Side-chain swaps in an antibody Fv against a Pseudomonas DUF7716 protein

The target is a DUF7716 domain-containing protein from Pseudomonas, possibly a single domain of it. Its site spans helices, strands and loops, and mixes acidic side chains with prolines and aromatic rings.

Target sequence: MKTYSIREVLEDIHVMPDSWFYLPDAPWTLDTRGAFSLDSRDFPPESTDYLPPQVASDGWKETLDTPMIEDVISNANQQLRGGATVEDCFEAFKFYYENDAFKVF

Starting Fv: VH: QVQLVQSGAEVKKPGSSVKVSCKASGYNFIHRDIHWVRQAPGQGLEWIGVIYPKDGETAYNQKFKGRATITADKSTSTAYMELSSLRSEDTAVYYCARLRGSLNMLGDGFSVWGQGTLVTVSS VL: QIQLTQSPSSLSASVGDRVTITCSASSSVRFIYWYQQKPGKAPKAWIYKTSNLQSGVPSRFSGSGSGTDYTLTISSLQPEDFATYYCQQAYDDPITFGGGTKVEIK

Predicted complex (target, then binder):
């Protein structure tokens, strides 16, 4: 499966796959690479072929799905006049992952 | 934090209707499904149905189709479940619950539950 | 629809015991979700996608299984684990739950 840096995901979310984003264990940087799963509904119930292979090999874990990441970016932009930086969006992404809630700036 | 806050307990007569509300906060209301589940006293959990905010569509457990109506008000971030033609066996705690993920699919579990609304149906 | 059968329906065990709860599906599912419910409270998400612990769930809990046979295990039972545990599938419509397993501490 194609990998993306967290920076690429946050800067270009609208062209990312519409699925769950998988990352290695924290800590992360904007250069940390992850991958999106395929649609699990396209596979038999016993198959794991929809997962990035790094789940099995490197212990990558599910984080946020694409709509959640879009909402994180949109919320950060709404709070920060003139738009959020990719660094602001990264802090908001980490906060949402840890807290299941929007970061307040 | 994410919260689902439900309306208060109700006592109803057989044959009447009840409408339970579920106000959501802490996330984008229209991007997460809201499900309704009930639990009769001393019994297990029973799924009633769902509203899909992204699509605006609903789906129901066939057992409740024709009696249950699930709606949402986007301006107030509130979902509603109305159950008509009430019977004594409809006495239960009614819960709203939100899917774990944002994807509009019946393929996930519930990460957040409302506090529950007791509906008592008695003559 | 897919029926989920939990076993046992209730159990009583001592602090420190290993406890295993089973959830058997009438046909294959991809994932089982587990909830803990204490009397008078809403269910709490406990285990998602068969084996993933919800945030705040103690590491003495684990989930496993595939196909039709799934388990929730408590490696060393604690007094605060007194609750009813429900399994759930959402692979096929309608969403269904197991009948519950009530865990009591001796």
């Amino acid at each position: 499966m194609k990998t993306y840096s967290i920076r690429e995901v946050l800067e270009d979310i609208h062209v990312m796959p519409d699925s769950w984003f998988y990352l290695p264990d924290a800590p992360w940087t904007l250069d940390t690479r992850g991958a999106f799963s395929l649609d699990s509904r396209d596979f038999p119930p016993e198959s794991t072929d929809y997962l990035p292979p790094q789940v099995a090999s490197d212990g990558w874990k599910e984080t946020l799905d694409t709509p959640m990441i879009e909402d994180v970016i949109s919320n950060a932009n709404q709070q920060l006049r003139g738009g959020a930086t990719v660094e602001d969006c990264f802090e908001a992404f980490k906060f949402y992952y840890e807290n299941d809630a929007f970061k307040v700036f | 934090q994410v919260q689902l806050v439900q309306s208060g307990a109700e006592v109803k007569k057989p044959g009447s209707s009840v409408k339970v509300s579920c106000k959501a906060s802490g996330y984008n209301f229209i991007h997460r499904d809201i499900h309704w589940v009930r639990q009769a006293p001393g019994q297990g959990l029973e799924w009633i149905g769902v509203i899909y905010p992204k699509d605006g569509e609903t789906a129901y457990n066939q057992k409740f189709k024709g009696r249950a109506t699930i709606t949402a008000d986007k301006s107030t971030s509130t979902a509603y479940m109305e159950l008509s033609s009430l019977r004594s066996e409809d006495t239960a705690v009614y819960y709203c619950a939100r899917l774990r993920g944002s994807l509009n699919m019946l393929g996930d579990g519930f990460s957040v539950w409302g506090q529950g609304t007791l509906v008592t149906v008695s003559s | 629809q897919i029926q989920l059968t939990q076993s046992p329906s209730s159990l009583s065990a001592s602090v420190g015991d290993r406890v295993t709860i089973t959830c058997s599906a009438s046909s294959s599912v991809r994932f089982i979700y587990w909830y803990q419910q204490k009397p008078g409270k809403a269910p709490k998400a406990w285990i998602y996608k068969t084996s993933n612990l919800q945030s705040g769930v103690p590491s003495r809990f684990s989930g496993s299984g595939s196909g039709t046979d799934y388990t929730l295990t408590i490696s060393s039972l604690q007094p605060e684990d007194f609750a009813t545990y429900y399994c759930q599938q959402a692979y096929d419509d309608p969403i269904t739950f197991g009948g519950g397993t009530k865990v009591e501490i001796k």

Numbering is sequential along each chain; antibody residues are marked VH or VL, and unmarked residues belong to the target. All structures and binding outcomes in this ranked series of variants are computed predictions, not measurements.

Initially, CDR-H1 lies against the helix bearing Met68 and Asp71, while CDR-H3 reaches Trp20, Glu62, Asp65 and Asp100. The light chain meets Glu62 and the stretch from Ser40 to Tyr50. Each trial is compared with the best variant so far, the working design.

The first trial, VH N28Y, is predicted to bind far worse. VH Asn28 in CDR-H1 rests against Asp71 and hydrogen-bonds to it. The tyrosine variant cannot be placed reliably on the target, so there are no new contacts to explain the decline.

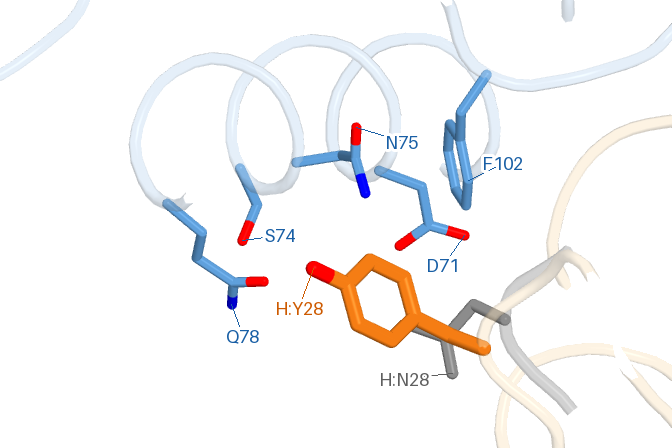
VH N28Y overlaid on the earlier pose near Asp71, Asn75 and Phe102, with the old side chain gray, the new one orange and target residues blue. Throughout, dashed lines are the polar contacts of just the one model drawn; the discussion ignores those that don't recur across predictions.

With VH S102W + VL K49Y + VL Y91R, predicted affinity decreases sharply. VH Ser102 hydrogen-bonds to Asp65, VL Lys49 forms a salt bridge with Glu62, and VL Tyr91 leans on Pro45. The variant has no dependable pose; lost polar pairings and added bulk are both plausible causes, and no swap can be singled out.

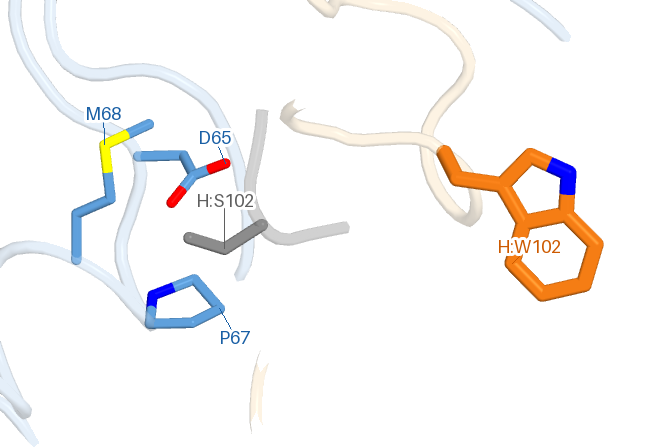
VH S102W superimposed on the earlier pose beside Asp65, Pro67 and Met68.

VH Y27G + VH R32Y + VL R30Y is also predicted to bind much worse. VH Tyr27 only grazes the target, but VH Arg32 touches Met68 and bonds to Tyr96, and VL Arg30 bonds to the backbone of Ser40, Phe43, Pro44 and Ser47. The new arrangement is uncertain, though removing both arginines may weaken attraction to this acidic protein.

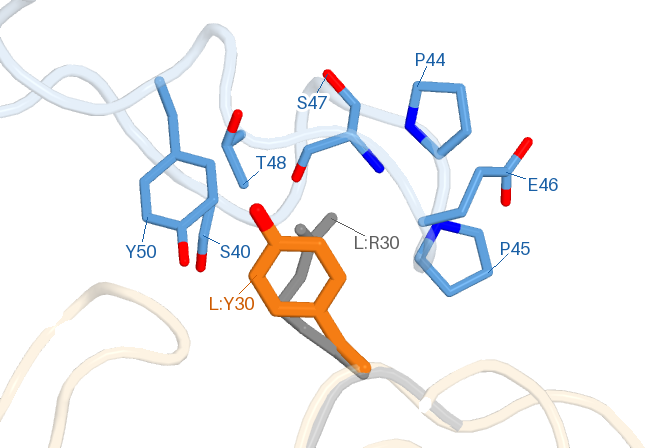
VL R30Y laid onto the earlier pose near Ser40, Pro45 and Tyr50.

VL R30L alone brings a large decrease in predicted affinity. Leucine offers a branched hydrocarbon where the CDR-L1 arginine donates hydrogen bonds to the target backbone. It may suit those polar surroundings poorly, but no reliable pose is available to confirm this.

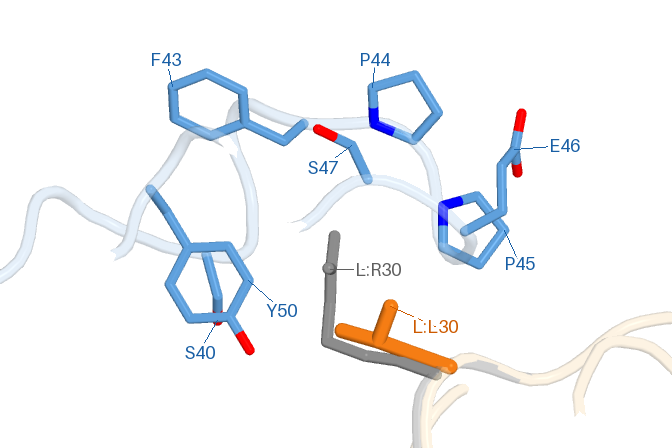
VL R30L overlaid on the earlier pose among Ser40, Phe43, Pro44 and Ser47.

The next trial, VH L103R, is predicted to bind better and becomes the working design. VH Leu103 in CDR-H3 lies against Asp18, Ser19, Asp65 and Pro67, whereas the arginine holds no lasting contact. The contacts therefore do not explain the gain, although longer-range attraction to the nearby aspartates is possible.

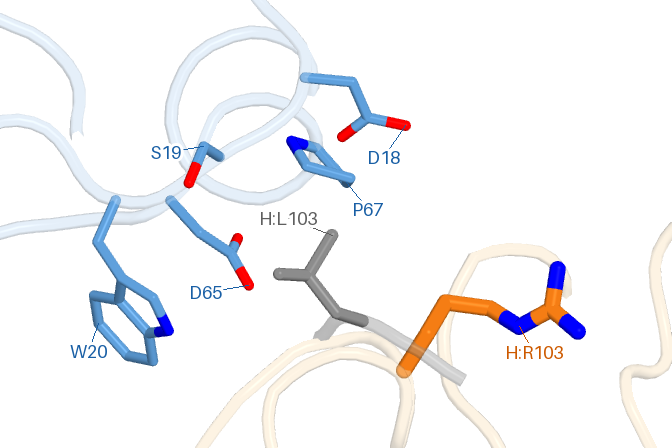
VH L103R with Asp18, Ser19, Asp65 and Pro67.

Predicted affinity falls steeply with VH H31T + VH R100M + VL Y91E. In the working design, VH His31 bonds to Asp71, VH Arg100 lies on Trp20 while pairing with Glu62, and VL Tyr91 bonds to the Phe43 backbone. Methionine cannot keep the salt bridge, and glutamate adds negative charge near an acidic target. Either could contribute, but the variant's placement is unresolved.

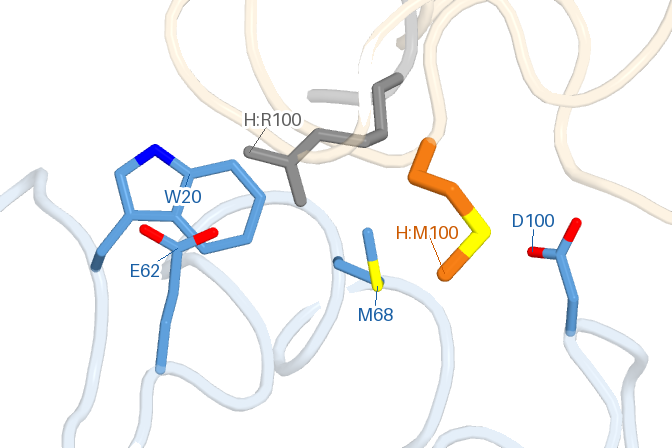
VH R100M with Trp20, Glu62, Met68 and Asp100.

VH G101Y is predicted to bind far worse. The glycine only brushes Trp20, Asp65 and Met68, while tyrosine presses against Trp20. Neighbouring residues gain contacts, including a salt bridge from VH Arg32 to Asp65, but VH Arg100 loses Trp20 and Glu62, and VH Ser102 loses its backbone bond to Asp65. The ring appears to displace interactions worth more than those it brings.

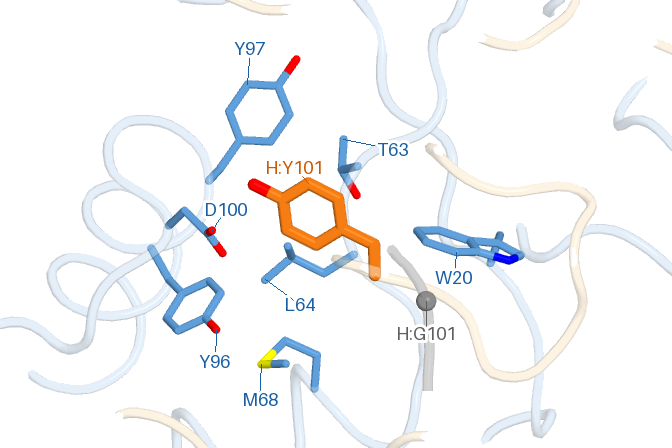
VH G101Y near Trp20, Met68 and Tyr96.

With VL Y91W, predicted affinity increases, and the swap is carried forward. This CDR-L3 position gives up its hydrogen bond to the Phe43 backbone, but now covers Ser40 and Arg41 as well as Pro45. The broader indole ring probably fits this surface more fully. Elsewhere, VH Arg98 regains the salt bridge with Asp100 seen in the starting design.

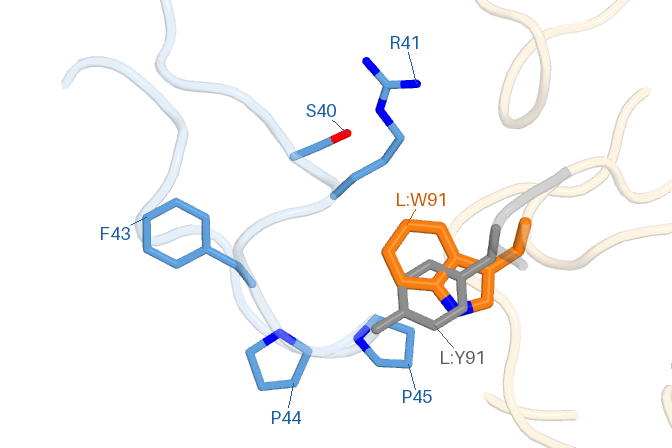
VL Y91W beside Ser40, Arg41, Phe43 and Pro45.

On this background, VH N28Y leaves predicted affinity about unchanged and is not kept. Tyrosine trades the hydrogen bond to Asp71 for bonds to Asn75 and Gln78, and lies along Asp71, Asn75 and Phe102. The contrast with the first trial suggests that the effect of this swap depends on the rest of the interface.

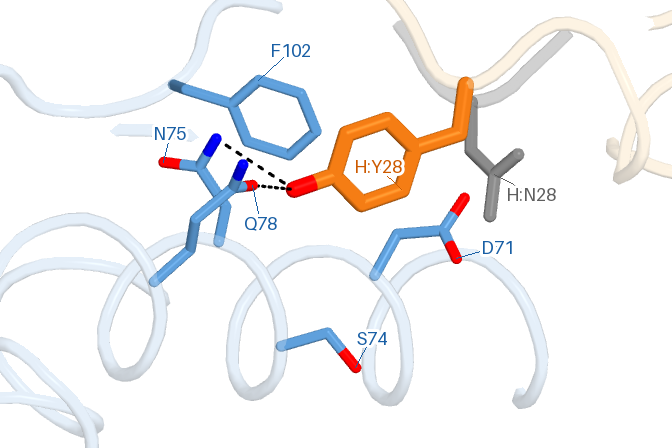
VH N28Y with Asp71, Asn75, Gln78 and Phe102.

VL W91D is predicted to bind much worse. Aspartate scarcely reaches Pro45 and leaves Ser40 and Arg41 without the ring that covered them, while VL Arg30 loses its bond to the Ser47 backbone. A short, charged side chain seems unable to replace an aromatic face here, even with Arg41 nearby.

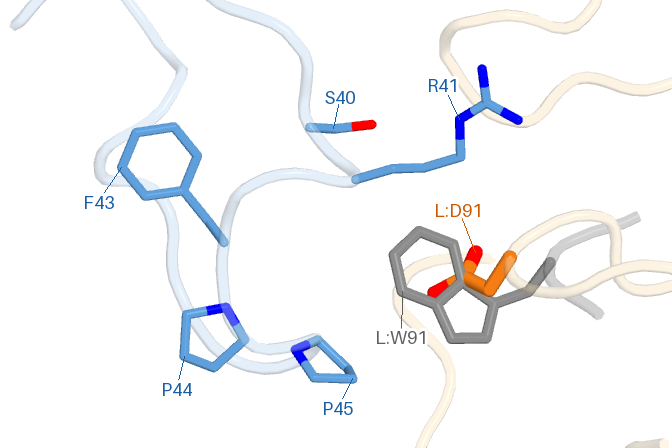
VL W91D near Ser40, Arg41 and Pro45.

VH N28Y + VH D33Y + VH R103L is predicted to bind better, and all three swaps enter the working design. VH Tyr28 again bonds to Asn75 and Gln78, while VH position 33 has no consistent target contact before or after. Where arginine only skimmed Asp65, the restored VH Leu103 nestles among Asp18, Ser19, Trp20, Asp65 and Pro67. The backbone of VL Ala90 also gains a bond to Arg41. The improvement can be assigned only to the combination.

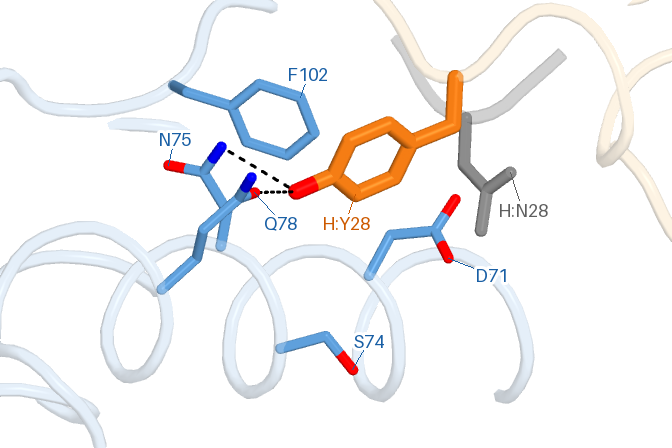
VH N28Y beside Asp71, Ser74, Asn75, Gln78 and Phe102.

A large decrease in predicted affinity follows VH S102R. Serine bonds to Asp65 through both its backbone and its hydroxyl. Arginine keeps the backbone bond and adds a salt bridge with Asp71, a bond to the Pro67 backbone and contact with Met68. These additions evidently do not compensate, perhaps because the small hydroxyl suits Asp65 and a long side chain is costly to hold in place.

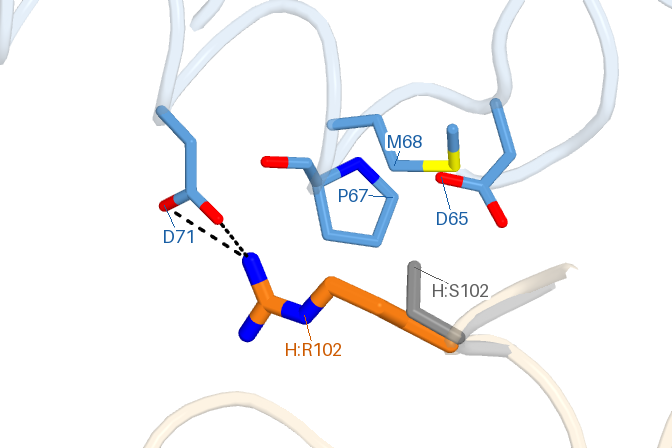
VH S102R with Asp65, Pro67, Met68 and Asp71.

VH Y28N + VH L103R + VL R30Q is predicted to bind worse. VH Asn28 recovers its bond to Asp71 but gives up Asn75 and Gln78, and VH Arg103 here forms salt bridges with Asp18 and Asp39. VL Gln30 bonds to Ser40 without reaching the backbone of Phe43, Pro44 or Ser47. The losses seem to outweigh the new charge pairs, although their shares cannot be separated.

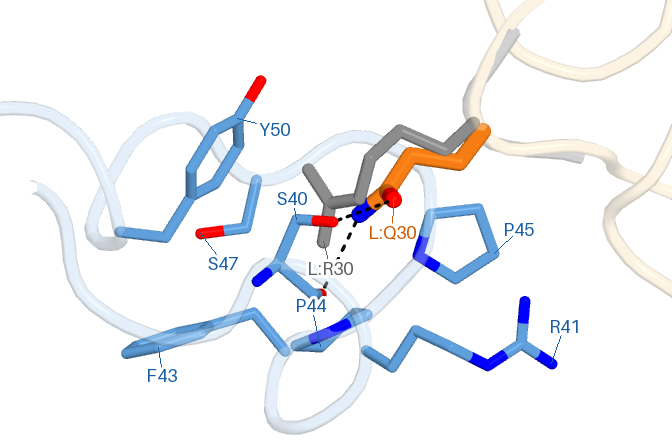
VL R30Q among Ser40, Phe43, Pro44, Pro45 and Ser47.

With VH G101A + VH L103N + VL K49F, predicted affinity decreases greatly. The swaps add a methyl group near Trp20 and Asp65, replace the well-seated leucine with a polar amide, and remove the lysine that pairs with Glu62. No trustworthy pose emerges, and any of these changes could be responsible.

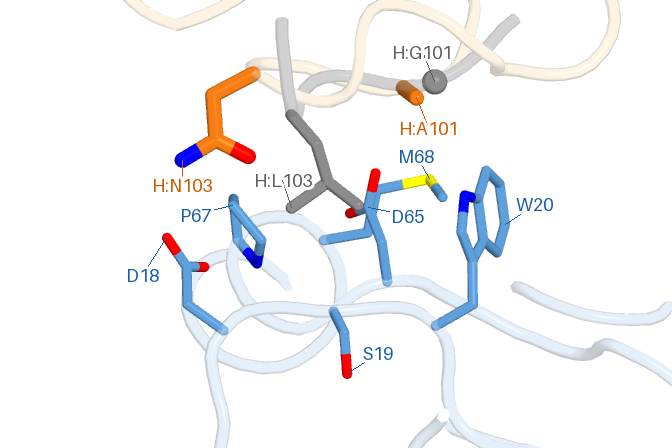
VH L103N and VH G101A laid onto the earlier pose near Asp18, Trp20, Asp65 and Pro67.

VH L106N is predicted to bind about as well as the working design, which stays as it is. The CDR-H3 leucine makes only glancing contact with Arg41, and asparagine forms a hydrogen bond to it. Such a bond may do little more than replace bonds to water.

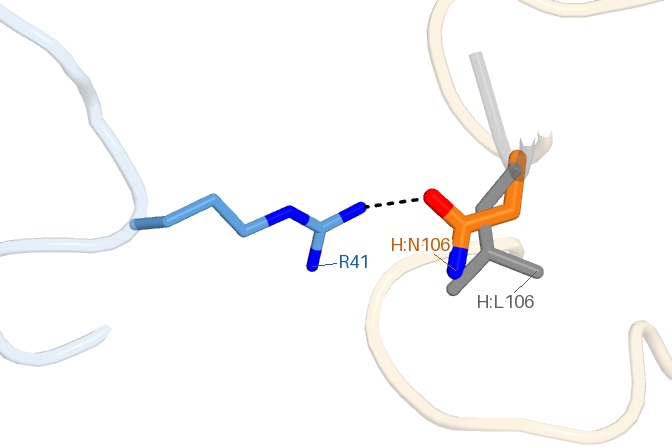
VH L106N beside Arg41.

VL R30E lowers predicted affinity severely. Arginine donates hydrogen bonds to the backbone around Pro45, whereas a carboxylate cannot and would probably be repelled by the carbonyl oxygens there. This remains an inference, since the variant has no well-defined position on the target.

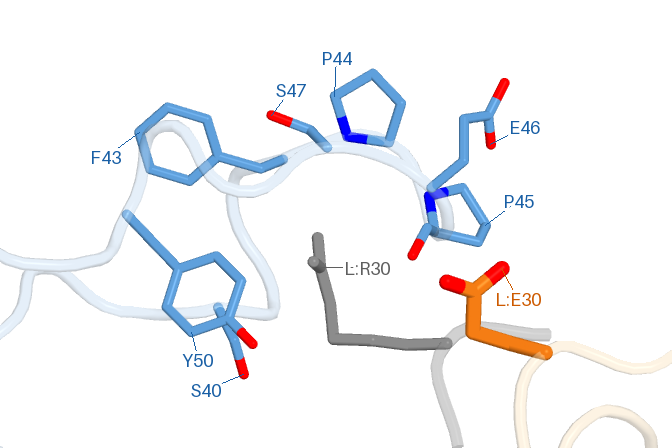
VL R30E superimposed on the earlier pose near Ser40, Pro45, Glu46 and Ser47.

Predicted affinity is essentially level after VH L106F, and leucine is retained. Phenylalanine does not sustain even the marginal contact with Arg41. Together with the asparagine variant, this suggests that the position contributes little to the interface.

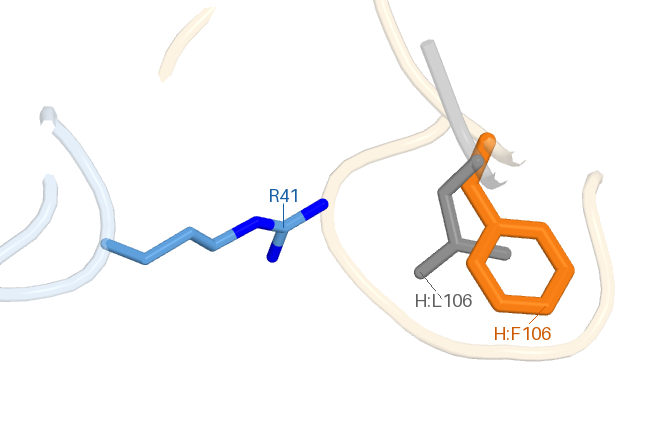
VH L106F shown with Arg41.

VL R30G also leaves predicted affinity about the same and is not adopted. Glycine loses the arginine's hydrogen bonds and just grazes Pro45, and VL Trp91 loses its packing against Arg41, but VL Phe31 now settles against Ser40 and Tyr50. Removing the side chain may let this neighbour compensate in a way that leucine or glutamate does not allow. The poor outcomes with those residues thus probably reflect more than lost hydrogen bonds.

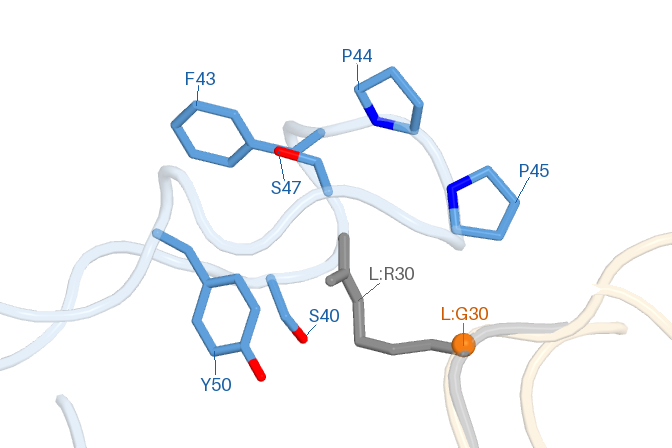
VL R30G with Ser40, Pro45 and Tyr50.

The best design overall carries VH N28Y + VH D33Y + VL Y91W. It is predicted to bind far better than the starting Fv, and its interface is modelled with confidence.

Final Fv: VH: QVQLVQSGAEVKKPGSSVKVSCKASGYYFIHRYIHWVRQAPGQGLEWIGVIYPKDGETAYNQKFKGRATITADKSTSTAYMELSSLRSEDTAVYYCARLRGSLNMLGDGFSVWGQGTLVTVSS VL: QIQLTQSPSSLSASVGDRVTITCSASSSVRFIYWYQQKPGKAPKAWIYKTSNLQSGVPSRFSGSGSGTDYTLTISSLQPEDFATYYCQQAWDDPITFGGGTKVEIK

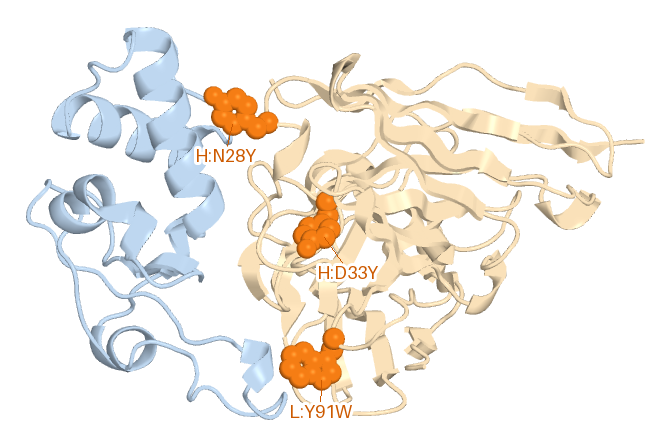
The whole final complex, with the target pale blue, the binder pale orange and the side chains that differ from the start as orange spheres.

The predictions favor a binder that meets this target's acidic residues with well-placed partners: VH Arg100 and VL Lys49 at Glu62, VH Arg98 at Asp100, VH His31 at Asp71 and VH Ser102 at Asp65. Of these, only the serine is tested alone; the case for the others rests on contacts or combined swaps. They also favor a broad aromatic side chain at VL 91, preferably tryptophan, against Arg41 and Pro45. At VL 30, arginine suits the target backbone, and glycine is tolerated. Tyrosines at VH 28 and VH 33 with leucine at VH 103 are favored as a set, since the preferences at VH 28 and VH 103 appear to depend on context, while VH 106 accepts varied side chains.

The same predictions argue against bulky replacements for VH Gly101 and VH Ser102, aspartate at VL 91, and leucine or glutamate at VL 30. They favor keeping the existing fit of CDR-H3 against Trp20, Glu62 and Asp65 over adding contacts at its expense.